The target is the iron transporter FeoA from Paraclostridium.

Target sequence: MSVNKLSIGSSGIVDYIFGENDFTRRLLALGCIEGTKITVKKIAPLGDPIIVNFRGFDIALRKKEAEYIKIK

Starting nanobody, numbered sequentially: ELQLVESGGGLVQAGGSLTVSCAASGFTFSSVVMGWSRQAPGKERELVAAINSGGRTNYADTVKGRFTISRDNAKNTLYLQMNSLKPEDTAMYYCAKLPDRDGEDNAYWGQGTQVTVSG

Every structure and binding outcome here comes from computation rather than experiment.

## Mutant 1

Q: What happens when the binder's CDR3 takes two changes, glycine 103 to glutamate and aspartate 105 to glutamate?

A: The pair is expected to reduce affinity. Neither this mutant nor the start can be placed reliably on FeoA, so contacts offer no explanation.

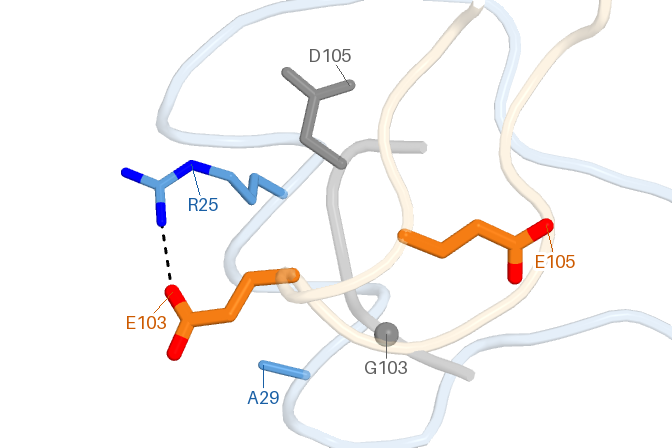
Glu103 and Glu105 near target Arg25 and Ala29, earlier binder overlaid; old side chains are gray, new ones orange and target residues blue. Each close-up shows one of several predicted models, with close polar atoms joined by dashes; the text goes by what most predictions agree on, which may be fewer bonds.

## Mutant 2

Q: What about aspartate 102 to arginine with alanine 107 to methionine, also in CDR3?

A: A large predicted gain makes this the working design. A credible pose appears, with Met107 against target Glu20 and Arg102 lacking a steady partner. Neither change can be credited alone.

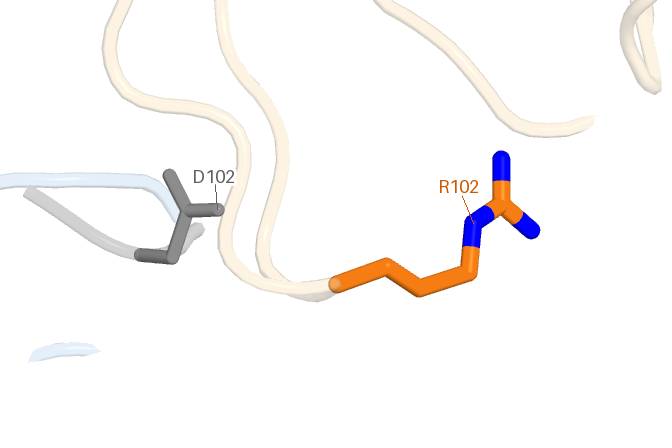
Aspartate 102 to arginine, earlier binder overlaid, with no target residue close enough to draw.

## Mutant 3

Q: In CDR2, how does asparagine 52 to serine fare?

A: It is predicted to boost binding and is kept. Serine stays against target Tyr16 but gives up asparagine's hydrogen bond to Asp15. Binder Arg56 gains a salt bridge to that aspartate and a backbone hydrogen bond to Tyr16, perhaps because its smaller neighbour leaves room.

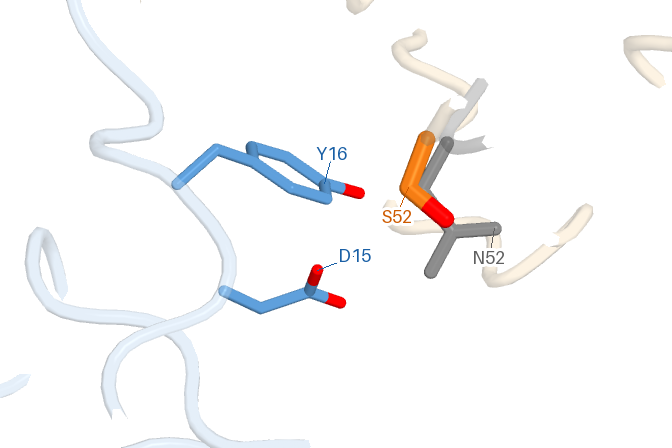
Asparagine 52 to serine beside target Asp15 and Tyr16.

## Mutant 4

Q: And arginine 101 to leucine, in CDR3?

A: This is a predicted loss. Arginine only grazes target Ile33, whereas leucine rests against Ile33, Glu34 and Gly35, so added contact need not mean improvement.

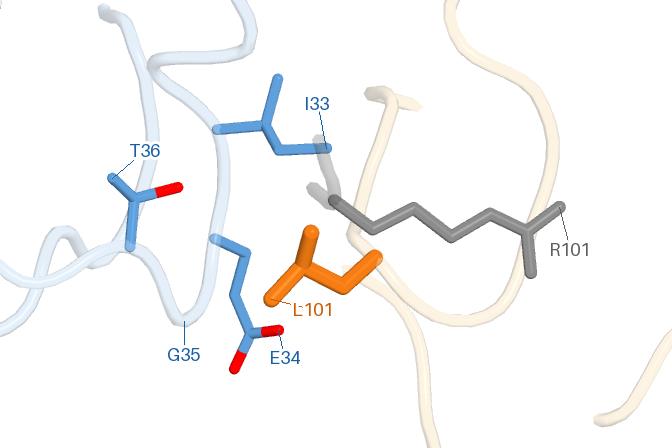
Arginine 101 to leucine near target Ile33 through Thr36, earlier binder overlaid.

## Mutant 5

Q: Suppose asparagine 58 to aspartate, in CDR2, accompanies arginine 102 to tyrosine?

A: Together they are predicted to diminish binding. Asp58 gains a salt bridge to target Lys70, and Tyr102 meets target Gly31. However, binder positions 56 and 58 lose backbone hydrogen bonds to target Tyr16. Either change could be responsible.

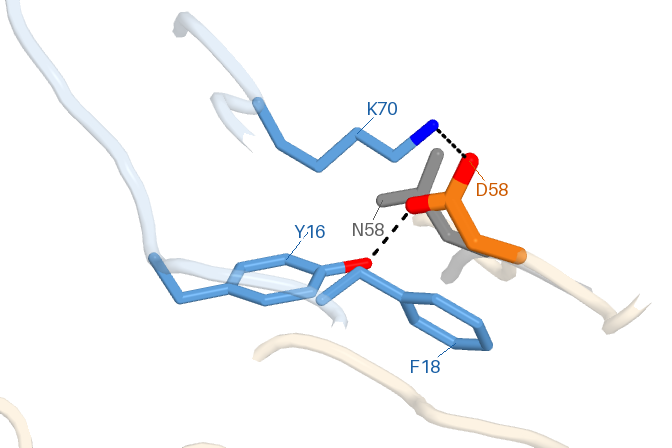
Asparagine 58 to aspartate among target Tyr16, Phe18 and Lys70.

## Mutant 6

Q: What follows from valine 33 to methionine in CDR1, plus alanine 50 to tyrosine in CDR2?

A: The predicted loss is large, and no reliable pose remains. Both original residues lie against target Tyr16, with Ala50 also touching Phe18, so larger side chains may crowd these rings.

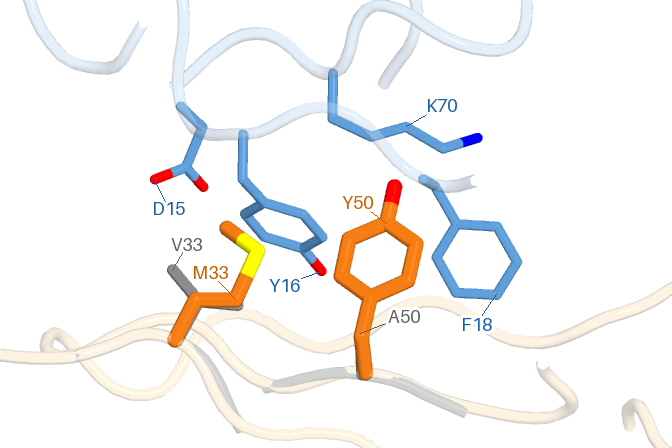
Met33 and Tyr50 overlaid on the earlier pose, near target Tyr16 and Phe18.

## Mutant 7

Q: How does CDR2 respond to asparagine 58 to histidine with tyrosine 59 to aspartate?

A: The pair is expected to reduce affinity sharply. His58 retains most of asparagine's contacts, and position 59 still only brushes target Phe18. Binder positions 56 and 58 lose backbone hydrogen bonds to target Tyr16, though that may not explain so large a drop.

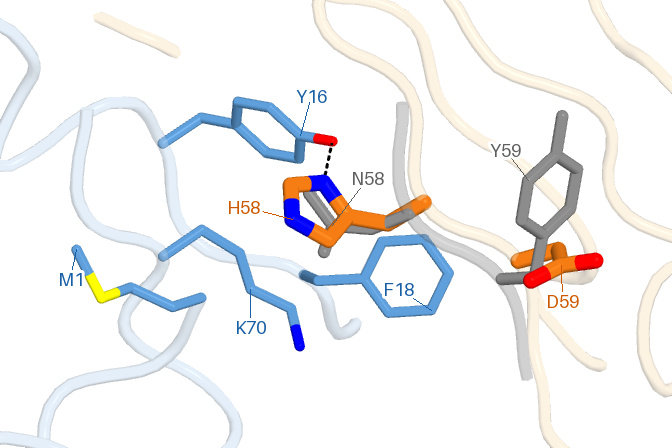
The changes to His58 and Asp59, near target Tyr16, Phe18 and Lys70.

## Mutant 8

Q: What does proline 99 to leucine do in CDR3?

A: It is predicted to diminish binding. Proline nestles against target Leu28, which leucine hardly reaches. Proline's ring restricts the backbone and may hold the loop in shape for that contact.

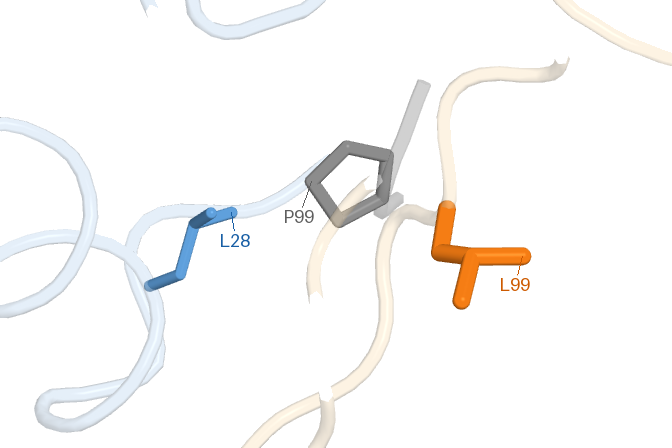
Proline 99 to leucine beside target Leu28.

## Mutant 9

Q: What comes of arginine 56 to lysine, in CDR2?

A: A large predicted loss follows. Lysine keeps the charge but loses the salt bridge to target Asp15 and the backbone hydrogen bond to Tyr16. Arginine's reach and its broad, flat hydrogen-bonding group probably matter here.

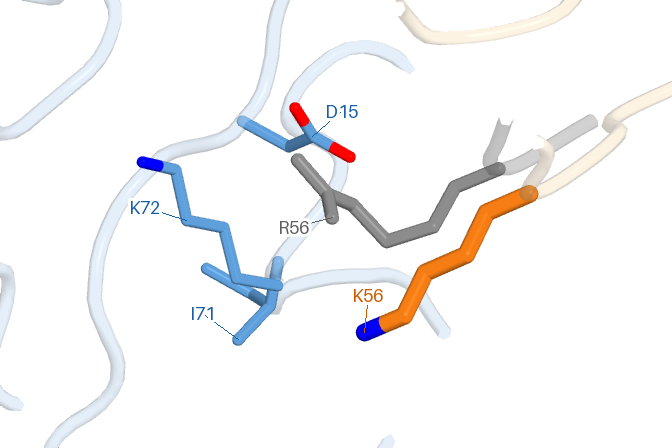
Arginine 56 to lysine near target Asp15, Ile71 and Lys72.

## Mutant 10

Q: How about alanine 50 to methionine, with leucine 98 to methionine in CDR3?

A: They are expected to reduce affinity greatly, and the pose becomes uncertain. Leu98 only skims FeoA, while Ala50 sits against target Tyr16 and Phe18. Crowding at position 50 would fit mutant 6 too, though neither isolates it.

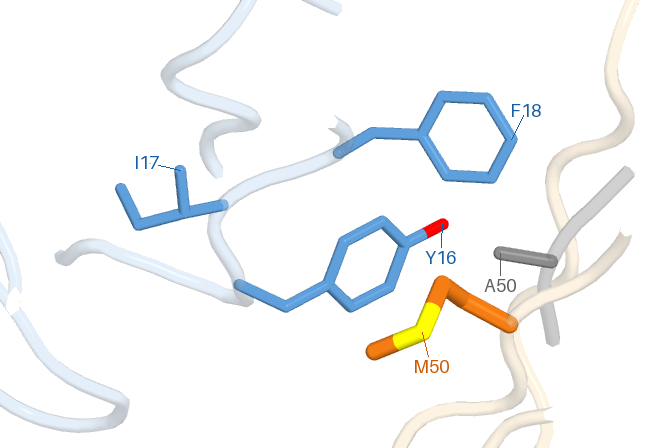
Alanine 50 to methionine near target Tyr16, Ile17 and Phe18.

## Mutant 11

Q: What if valine 33 to methionine comes with serine 52 to tyrosine?

A: This is predicted to diminish binding severely, leaving no dependable pose. Both positions touch target Tyr16 in the working design, so bulk at either may obstruct it.

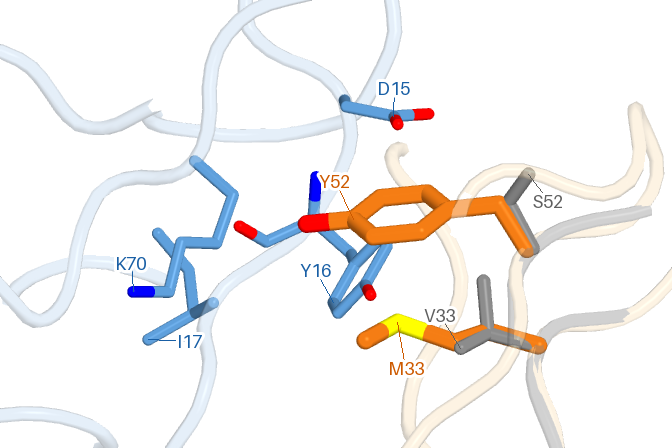
Met33 and Tyr52 overlaid on the earlier pose, near target Asp15 and Tyr16.

## Mutant 12

Q: Where does asparagine 58 to isoleucine lead?

A: It brings a large predicted loss, with no trustworthy pose. Asparagine hydrogen-bonds to target Tyr16 while lying against Phe18 and Lys70. Isoleucine's branched, nonpolar side chain cannot hydrogen-bond and may also fit poorly.

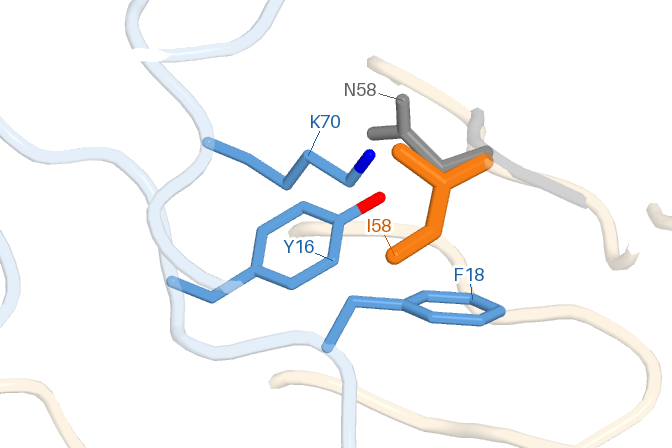
Asparagine 58 to isoleucine, overlaid on the earlier pose, with target Tyr16, Phe18 and Lys70.

## Mutant 13

Q: What is the effect of arginine 102 to phenylalanine?

A: It is expected to reduce affinity. The change removes a positive charge near target Arg55 and lays a ring against that residue and Gly31. Both look helpful, so the contacts leave this outcome unexplained.

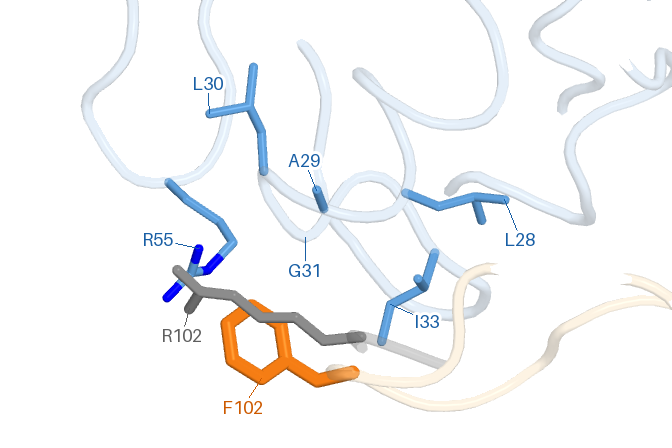
Arginine 102 to phenylalanine, with target residues including Gly31 and Arg55.

## Mutant 14

Q: And serine 52 to valine?

A: The predicted loss is large. Valine still touches target Tyr16, but binder Arg56 loses its backbone hydrogen bond there. With serine also ahead of asparagine, this site seems to prefer a small, polar side chain.

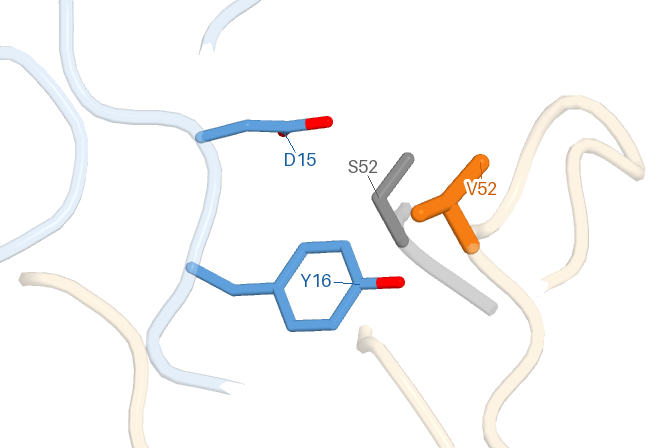
Serine 52 to valine beside target Asp15 and Tyr16.

## Mutant 15

Q: In CDR3, how does aspartate 100 to serine fare?

A: It is expected to enhance affinity and joins the working design. Aspartate scarcely meets target Glu34, whereas Ser100 hydrogen-bonds to it, backbone to backbone, and binder Arg101 adds a salt bridge. Removing a negative charge plausibly lets the loop approach this glutamate. The gain comes despite binder Arg56 losing its backbone hydrogen bond to target Tyr16.

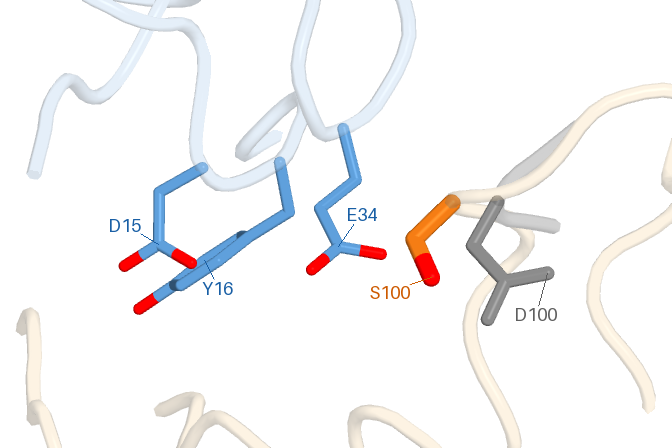
Aspartate 100 to serine with target Asp15, Tyr16 and Glu34.

## Mutant 16

Q: What about serine 100 to tryptophan?

A: This is predicted to diminish binding. Tryptophan keeps the backbone bond and leans on target Glu34, but binder Arg101 loses its salt bridge, perhaps displaced by the large ring.

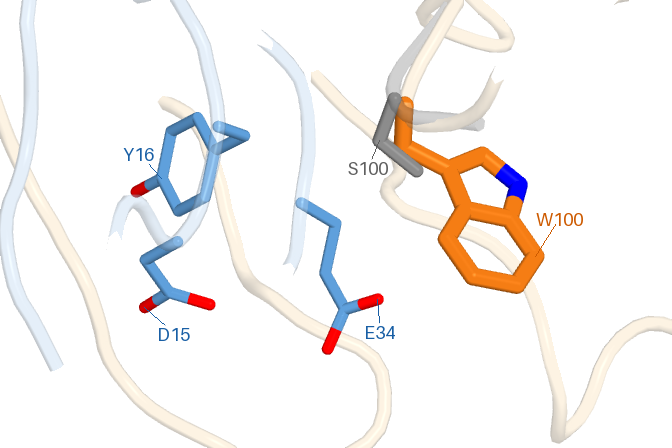
Serine 100 to tryptophan with target Asp15, Tyr16 and Glu34.

## Mutant 17

Q: What does asparagine 106 to threonine do in CDR3?

A: Predicted binding is essentially unchanged, and Asn106 stays. Neither residue makes lasting contact with FeoA, which probably explains the indifference.

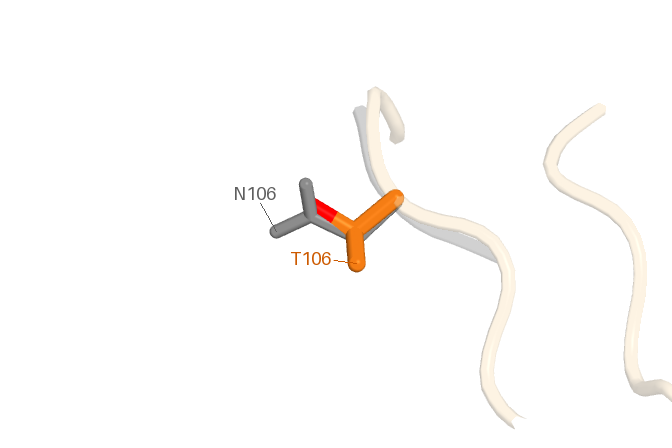
Asparagine 106 to threonine, with no target residue close enough to draw.

## Mutant 18

Q: How does proline 99 to asparagine turn out?

A: It is expected to reduce affinity greatly. Contact with target Leu28 fades, and binder Arg56 no longer rests against target Asp15. As with leucine, losing proline's rigidity may unsettle the loop.

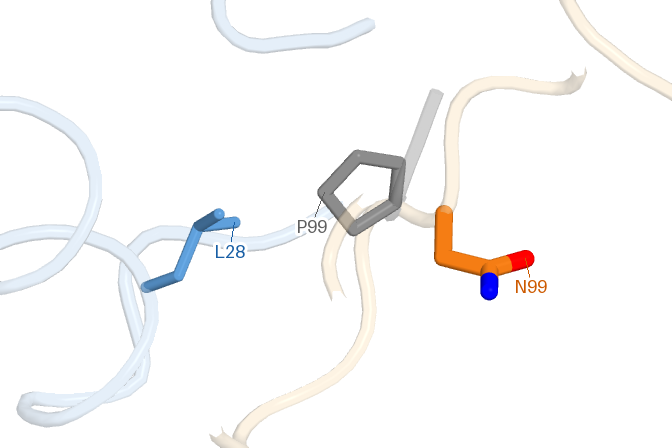
Proline 99 to asparagine beside target Leu28.

## Mutant 19

Q: What happens with serine 100 to valine plus methionine 107 to lysine?

A: Expected affinity stays about level, and the working design stands. The bonds to target Glu34 and position 107's contact with target Glu20 disappear. Meanwhile binder Arg56 and Asn58 regain backbone hydrogen bonds to target Tyr16, and binder Leu98 settles against it, possibly compensating.

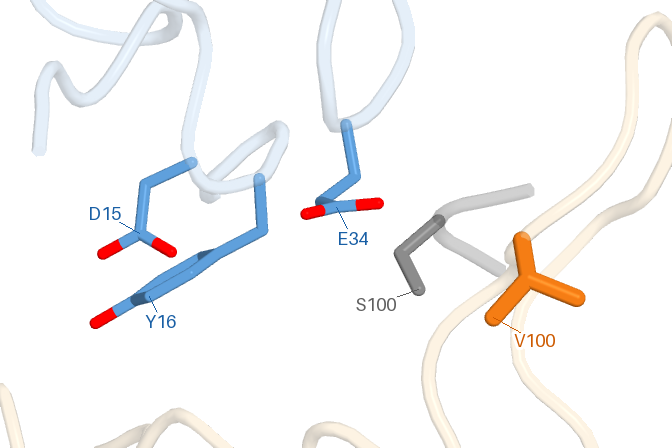
Serine 100 to valine with target Asp15, Tyr16 and Glu34.

## What FeoA wants

The best design is mutant 15, which carries asparagine 52 to serine, aspartate 100 to serine, aspartate 102 to arginine and alanine 107 to methionine. It is a large predicted gain over the start, with an interface modelled at moderate confidence.

Final sequence: ELQLVESGGGLVQAGGSLTVSCAASGFTFSSVVMGWSRQAPGKERELVAAISSGGRTNYADTVKGRFTISRDNAKNTLYLQMNSLKPEDTAMYYCAKLPSRRGEDNMYWGQGTQVTVSG

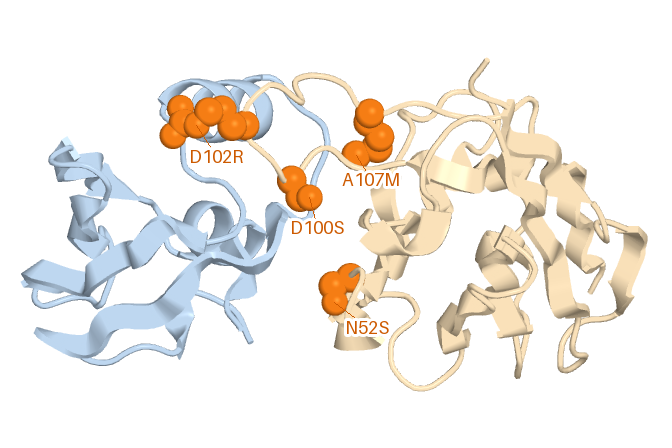
The final complex, with FeoA pale blue, the binder pale orange and side chains that differ from the start as orange spheres.

The predictions favor compact residues around target Tyr16 and Phe18. Binder Val33, Ala50, Ser52 and hydrogen-bonding Asn58 gather here, joined by framework Leu47, while binder Arg56 pairs with target Asp15.

In CDR3, they favor proline at 99 against target Leu28, and a small, uncharged residue at 100 with Arg101 beside target Glu34. Arginine is preferred at 102 for reasons the contacts do not reveal. Binder Met107 and framework Trp109 cover target Glu20, though methionine is not shown to be essential.

They disfavor lysine at 56, valine at 52, isoleucine at 58, leucine at 101, aromatic rings at 100 or 102, and replacing Pro99. Added bulk at 33 and 50 also looks risky, though that evidence comes only from paired changes.